Side-chain recognition between a nanobody and a RelE family toxin

The target is a type II toxin-antitoxin system RelE family toxin from an uncultured Methanobrevibacter species: MTSKSSNRIFVSKEYRGFLDELKLSNPKLYERLCDKIREIRSNPFKSKFKNLKNTDGYRRARLGKFRIVYFVEGNKILITRIGLRSHVYKKDYTVNNFTINESY

The starting binder is a nanobody of 121 residues: QVQLVESGGRLVQTGGSLRLSCAASGDISSITYMGWFRQAPGKEREFVAAISRDGGNIYYADSVAGRFTISRDNAKNTVALQMNSLKPEDTAIYYCAALGYSRGRGGVFYWGQGTQVTVSS

Folding the sequences together gives this model.
């Protein structure tokens, strides 16, 4: 969906590779993740997207057992982690891990 | 550190209108969004509205869309929430919120202390 003030999606370099591999190995899950990312892009503040426990400002969306952790900065949405709940909540975020992703 | 101060909460009748205001002070250069959340008794805090620093991105919860309007005054680092067609279901403590960016930590949410809005039937 393209809004009049479109958000741009940025994905950390580590998880860009994960998504690329997932597209080939499990295309159904890949498409579900893409749909969730588009939902985040449309309104990243929906109440169903929760603040990440023990952090300030990071939010997460759920897809089954997977979590998508992101941060909103102006018109940019930075996807910092994608993975199982236990993995995504244990690691601090850093800015230098992002690459530009124009496909969402 | 960012400080947020809300004002404007009060008792109003169903169908009435109310304007909330929030002023940000402190290290405000890092703030990317300001907005409002609310918490009714016995419920979790829920999103109401948010507006980006440049005003170009505005979001509303579905339950308030068309009735509430968020706006900002860039010169004063304030945001306002105009609430029209108020319903008893809008009764809650309304919290101003700011989302800032901090190098090394990523995003940081700041919260005000809240202002009570009560809508009588």
């Amino acid at each position: 969906m393209t809004s009049k003030s479109s958000n741009r999606i940025f994905v950390s370099k580590e998880y860009r590779g994960f998504l690329d591999e997932l597209k080939l190995s499990n295309p159904k899950l890949y498409e579900r993740l893409c749909d969730k990312i588009r939902e985040i892009r449309s309104n990243p503040f929906k109440s169903k997207f929760k603040n990440l426990k023990n952090t300030d400002g990071y939010r997460r969306a759920r897809l089954g057992k997977f979590r998508i952790v992101y941060f909103v900065e102006g018109n940019k949405i930075l996807i910092t982690r994608i993975g199982l709940r236990s993995h995504v909540y244990k690691k601090d975020y850093t800015v230098n891990n992002f690459t530009i992703n124009e496909s969402y | 550190q960012v400080q947020l101060v809300e004002s404007g909460g009060r008792l109003v009748q169903t169908g009435g209108s109310l304007r909330l205001s929030c002023a940000a002070s402190g290290d405000i250069s890092s703030i990317t969004y300001m907005g409002w959340f609310r918490q009714a008794p016995g419920k979790e805090r829920e999103f109401v509205a948010a507006i980006s620093r440049d005003g170009g991105n505005i979001y509303y919860a579905d339950s308030v869309a068309g009735r509430f309007t968020i706006s900002r005054d860039n010169a004063k680092n304030t945001v306002a929430l105009q609430m029209n067609s108020l319903k008893p279901e809008d009764t809650a403590i309304y919290y101003c919120a700011a989302l800032g960016y901090s190098r090394g930590r990523g995003g940081v949410f700041y919260w005000g202390q809240g202002t009570q809005v009560t809508v009588s039937s």

The site is largely made of loops, including the target's N-terminal residues and the stretches around F45, D56 and G74, with strand residues such as Y58, V72 and E73 alongside. All structures and binding effects described here are computed, and none is measured. Numbering runs sequentially along each chain and follows no antibody convention. Each variant carries one substitution in the nanobody and is compared with its parent, the best design up to that point. The first parent is the starting sequence, which has no reliably modelled position on the toxin.

Y33F, in CDR1, lowers predicted binding. It keeps the aromatic ring and removes the hydroxyl. Neither parent nor variant docks convincingly, so the loss cannot be assigned to a contact.

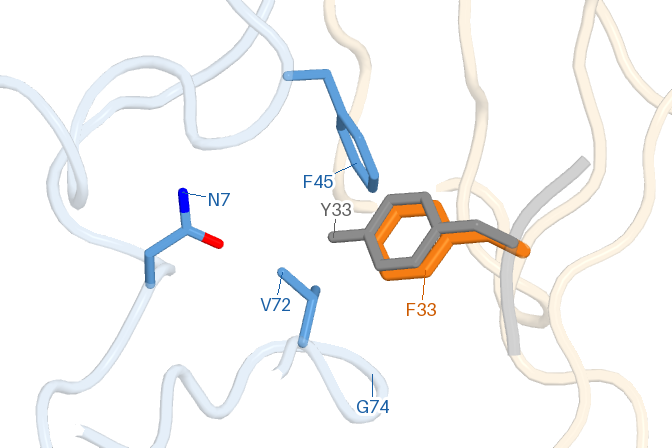
Y33F near target N7, F45, V72 and G74, with the old side chain gray, the new one orange and target residues blue. In every panel, a dashed line is a polar contact in that particular model; some don't hold up in repeat predictions, and the text doesn't count them.

Y33V probably impairs binding. A small branched side chain replaces the whole phenol group, and the placement remains uncertain. Both substitutions suggest that tyrosine offers something a purely hydrophobic residue lacks.

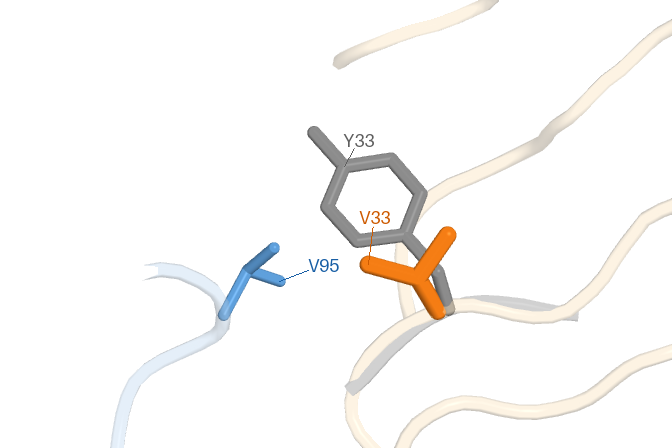
Y33V near target V95, with the old binder superimposed on the new pose.

Prediction places T32F, also in CDR1, level with the parent. The new ring rests against target E73, but a nonpolar ring cannot pair with that residue's charge, and the contact brings no evident benefit.

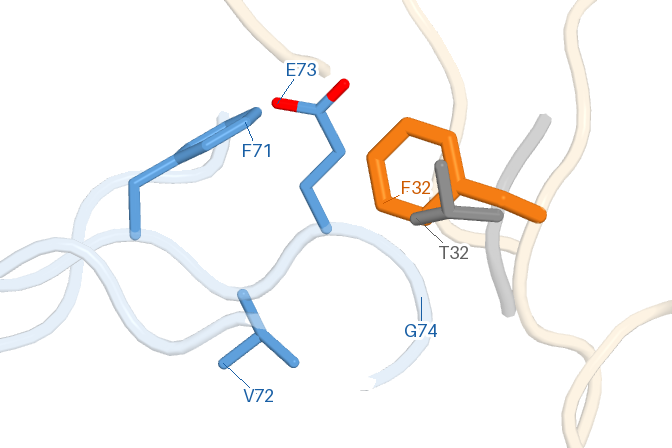
T32F beside target F71, V72, E73 and G74.

The F109Q variant, altered in CDR3, is predicted to be equivalent to the parent. An amide replaces an aromatic ring, with no dependable binding geometry before or after.

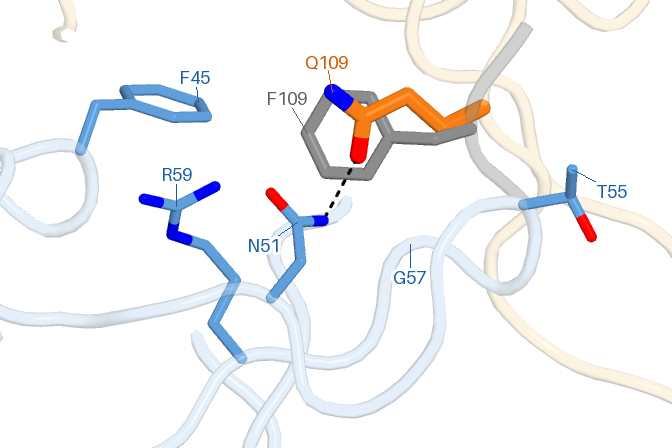
F109Q with target F45, N51, T55, G57 and R59.

F109S is expected to perform on par with the parent. Serine removes most of the side chain, and the complex stays ill defined. Indifference in such a complex says little about what a position could contribute in a settled one.

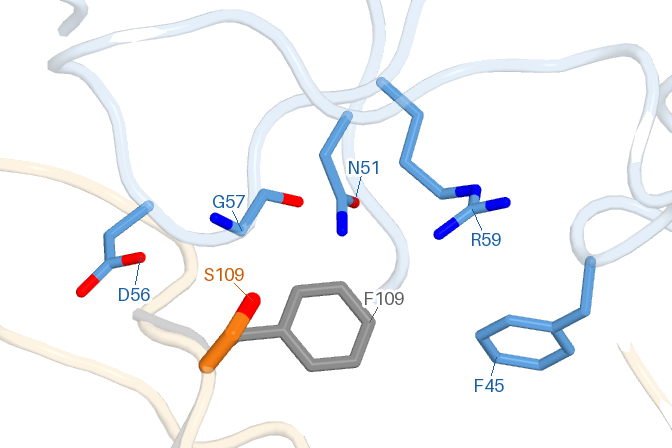
F109S with target F45, N51, D56, G57 and R59.

The Y59M variant, altered in CDR2, is predicted to bind less well. Methionine is hydrophobic but lacks tyrosine's flat ring and hydroxyl. With neither design firmly placed, the contacts offer no explanation.

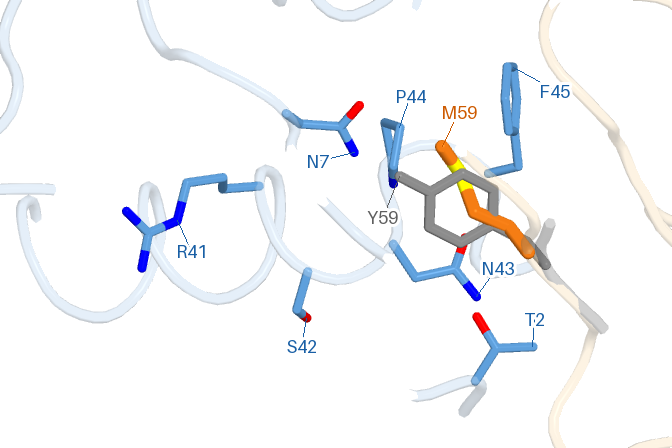
Y59M near target N7 and the stretch from R41 to F45.

T32D raises predicted binding greatly. Where the threonine had no assignable partner, the aspartate forms a hydrogen bond to the backbone of target G74. A carboxylate is a good acceptor for a backbone NH, and glycine leaves its main chain accessible, so this bond plausibly anchors CDR1. The nanobody now has a defined pose, and this variant becomes the parent.

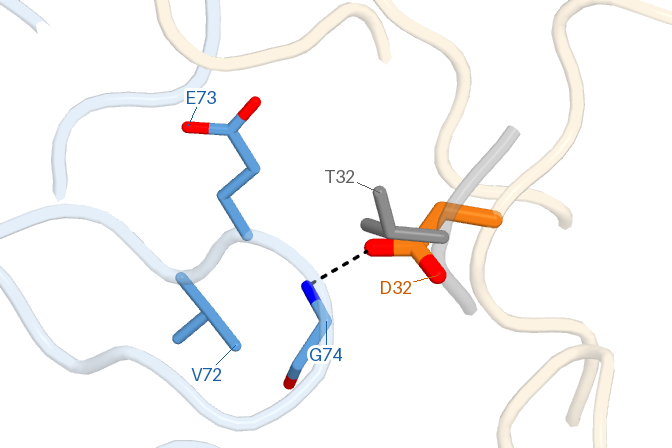
T32D beside target V72, E73 and G74.

Y33K probably impairs binding severely. In the new parent, Y33 lies against target F45, V72 and G74 and hydrogen-bonds to the G74 backbone. With lysine the defined pose disappears. A flexible, charged chain seems a poor substitute for a rigid ring on this largely nonpolar patch.

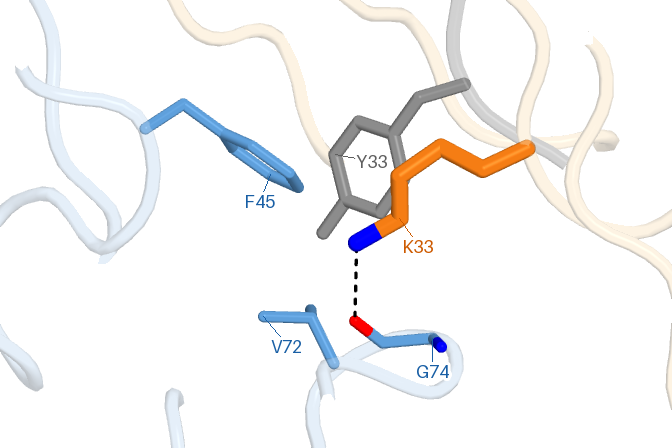
Y33K with target F45, V72 and G74.

The computation puts Y59Q far below the parent. The binder's Y59 covers target S42, N43, P44 and F45 and forms a hydrogen bond to N7. Glutamine can also form hydrogen bonds, yet the variant has no reliable placement, which suggests that the broad ring surface matters.

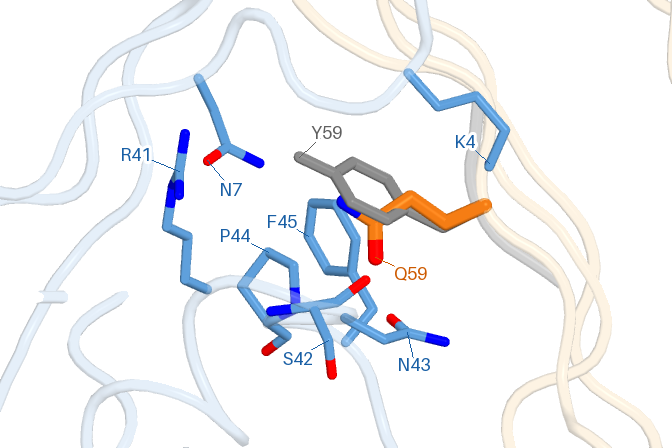
Y59Q superimposed on the parent's pose, near target N7 and R41 to F45.

The Y59R variant is judged much worse than the parent in prediction. The nanobody adopts a different pose, in which the arginine only grazes target E73 and the tyrosine's contacts are gone. Like methionine and glutamine, arginine has length but apparently cannot stand in for the phenol.

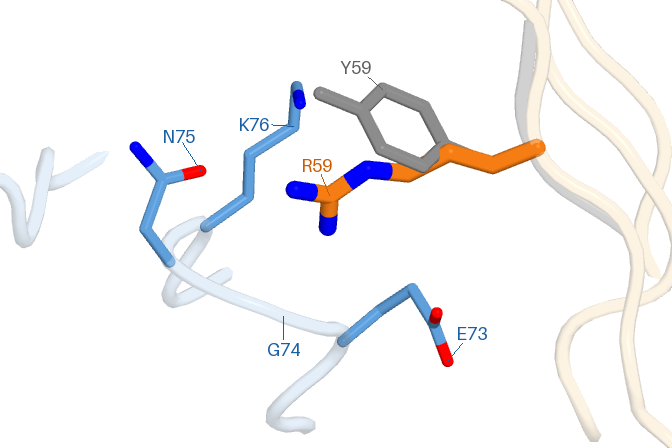
Y59R near target E73, G74, N75 and K76, with the old binder superimposed on the new pose.

L99E, in CDR3, is expected to perform far worse than the parent. The leucine packs against target F45, and with glutamate no clear pose survives. Burying a carboxylate against a phenyl ring would cost hydration without supplying a polar partner, a likely reason for the loss.

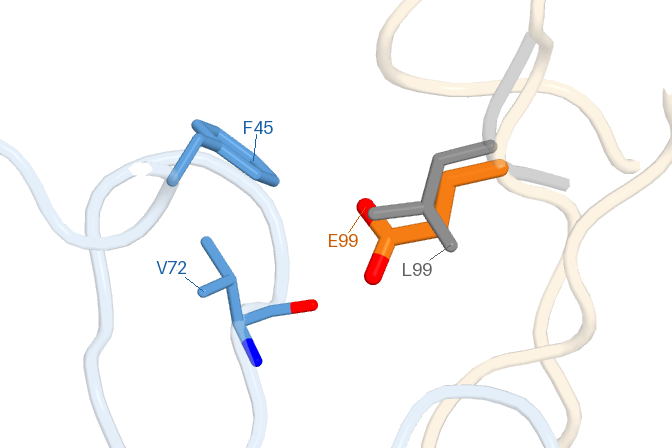
L99E with target F45 and V72.

The I58M variant, altered in CDR2, is predicted to bind more weakly. The isoleucine makes only marginal contact with target K4, and the methionine makes no persistent contact. So small a change hardly explains the result, although the beta-branched isoleucine may help keep the local backbone extended.

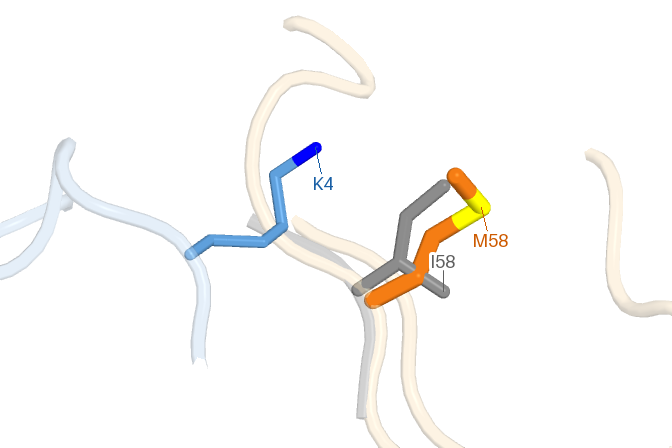
I58M beside target K4.

Y33L lowers predicted binding sharply. Leucine is hydrophobic enough to suit target F45 and V72, but it is not flat and cannot reproduce the tyrosine's hydrogen bond to G74. The pose becomes uncertain, so hydrophobicity alone appears insufficient here.

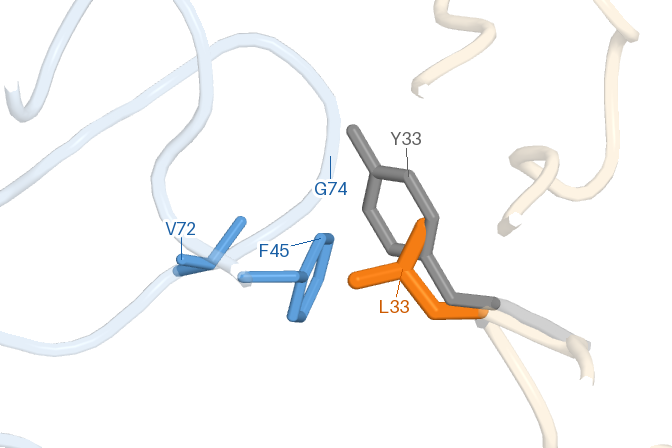
Y33L superimposed on the parent's pose, with target F45, V72 and G74.

G55P, in CDR2, probably impairs binding. Neither residue holds a lasting contact with the toxin, and a new contact elsewhere, between binder V108 and target D56, does not compensate. The cause may lie within the loop, since proline forbids many backbone conformations open to glycine.

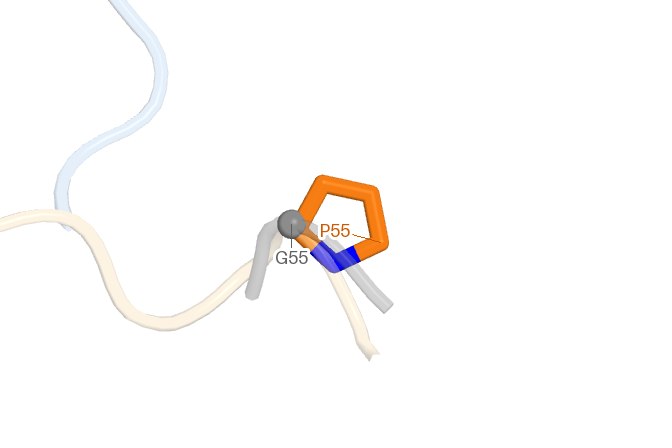
G55P, with no target residue near enough to be drawn.

Prediction places F109W above the parent. The phenylalanine lies against target N51, whereas the larger indole packs on target F45, joining binder Y33, Y59 and L99 around that ring. CDR2 also adjusts: binder N57 leaves target N75 and hydrogen-bonds to the backbone of S6 and N7, while the backbone of binder G55 bonds to target K4. Fuller enclosure of F45 and these added bonds may both contribute. The variant, carrying T32D and F109W, becomes the parent.

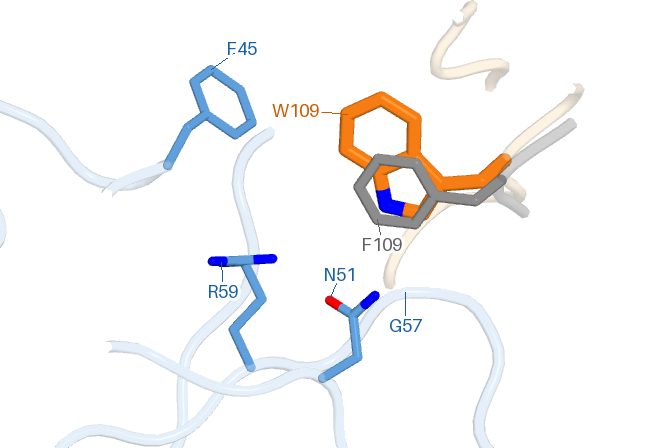
F109W with target F45, N51, G57 and R59.

The G107L variant, altered in CDR3, is predicted to be equivalent to the parent. The glycine makes main-chain hydrogen bonds with target D56 and G57. Leucine keeps the bond to G57, loses that to D56, and packs on G57 and F71. Elsewhere, binder Y101 and R105 gain hydrogen bonds to target E73 and T55, and binder N57 returns to N75, but N57 and Y59 lose bonds to the target's S5 to N7 segment. Gains and losses seem to cancel, and the glycine stays.

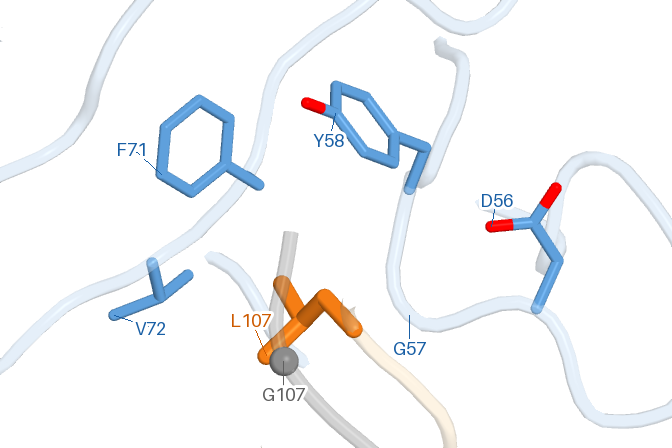
G107L with target D56, G57, Y58, F71 and V72.

D32T, which restores the original residue, is expected to perform far worse than the parent. Threonine only brushes target V72 and G74, and the hydrogen bond to the G74 backbone is lost. Binder G55, I58 and Y59 also give up contacts with target K4 and S5, although binder N57 gains a bond to S6. The aspartate thus appears to steady the interface well beyond its own contact, even with W109 present.

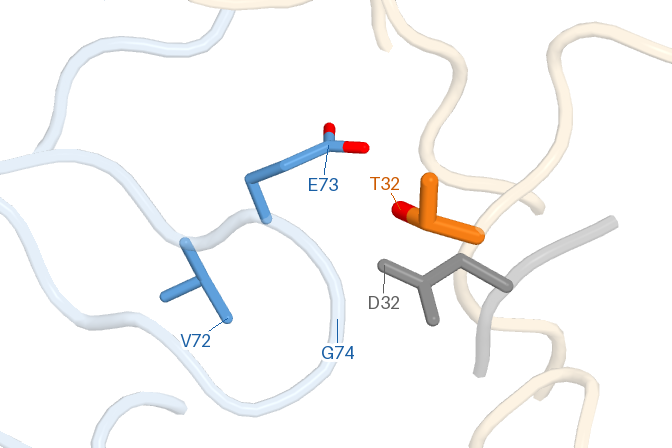
D32T beside target V72, E73 and G74.

The G104R variant, altered in CDR3, is predicted to bind better. The arginine, like the glycine before it, makes only glancing contact with target Y58. The change appears at its neighbor, binder R103, which now packs against target E73 and forms a salt bridge with it, despite also approaching the like charge of target K76. The benefit is probably indirect, with replacement of a flexible glycine favoring a loop shape that presents R103. The substitution is kept in the new parent.

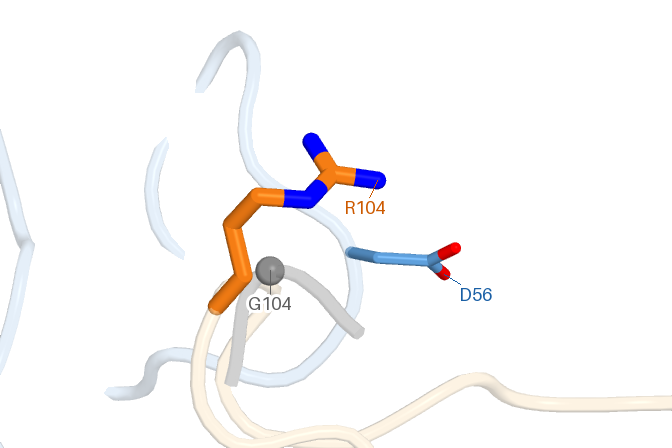
G104R near target D56.

Y33F, made on this parent, lowers predicted binding greatly. Phenylalanine retains a ring that could pack on target F45 and V72, but it cannot hydrogen-bond to the G74 backbone, and the defined pose is lost. Because the two residues differ only by the hydroxyl, this is the clearest indication that the polar group matters.

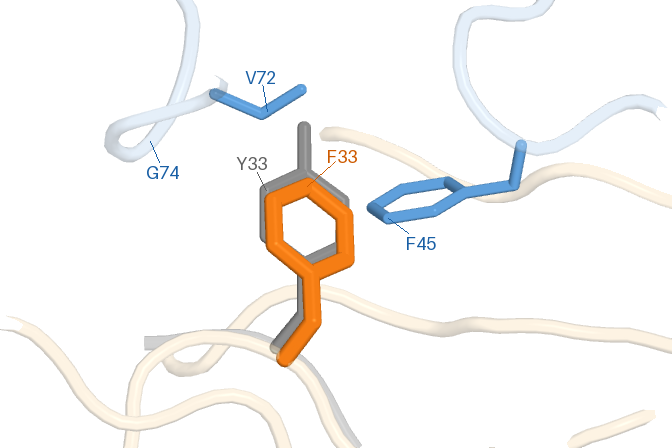
Y33F with target F45, V72 and G74.

The best design carries T32D, G104R and F109W. It has a confidently modelled interface and is predicted to bind far better than the starting nanobody: QVQLVESGGRLVQTGGSLRLSCAASGDISSIDYMGWFRQAPGKEREFVAAISRDGGNIYYADSVAGRFTISRDNAKNTVALQMNSLKPEDTAIYYCAALGYSRRRGGVWYWGQGTQVTVSS

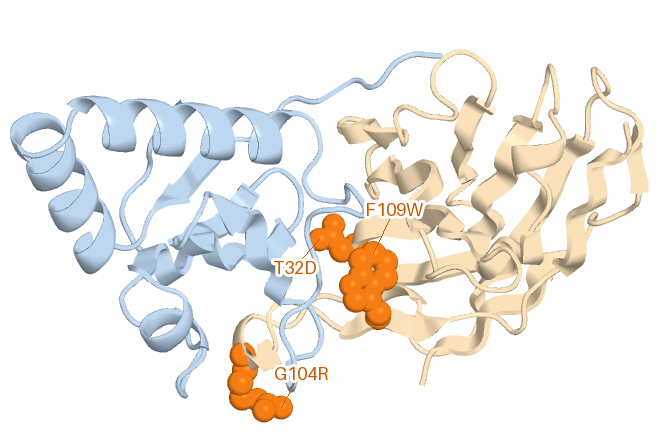
The final complex, with the target pale blue, the binder pale orange and the side chains that differ from the start as orange spheres.

The predictions favor a binder that surrounds target F45 with aromatic and aliphatic side chains while hydrogen-bonding to the backbone of target G74. Tyrosine at binder position 33 does both, and aspartate at 32 adds its own bond to G74. Tyrosine at 59 spans the target's S42 to F45 stretch and reaches N7. Leucine at 99 and tryptophan at 109 add to the nonpolar enclosure, along with binder F47 and A50.

Around this core, the modelled interface is more polar. Binder residues from G55 to Y60 hold the target's N-terminal segment, largely through hydrogen bonds involving the main chain, with glycine preferred to proline at 55 and isoleucine to methionine at 58. In CDR3, arginine is favored over glycine at 104, and R103 and R105 pair with target E73 and D56. Framework E44 pairs with target K50, though these salt-bridging residues are not themselves tested by substitution. The changes the predictions most disfavor are a carboxylate at 99 beside target F45, a return to threonine at 32, and replacement of the tyrosine at 33 or 59, including, at 33, the mere removal of its hydroxyl.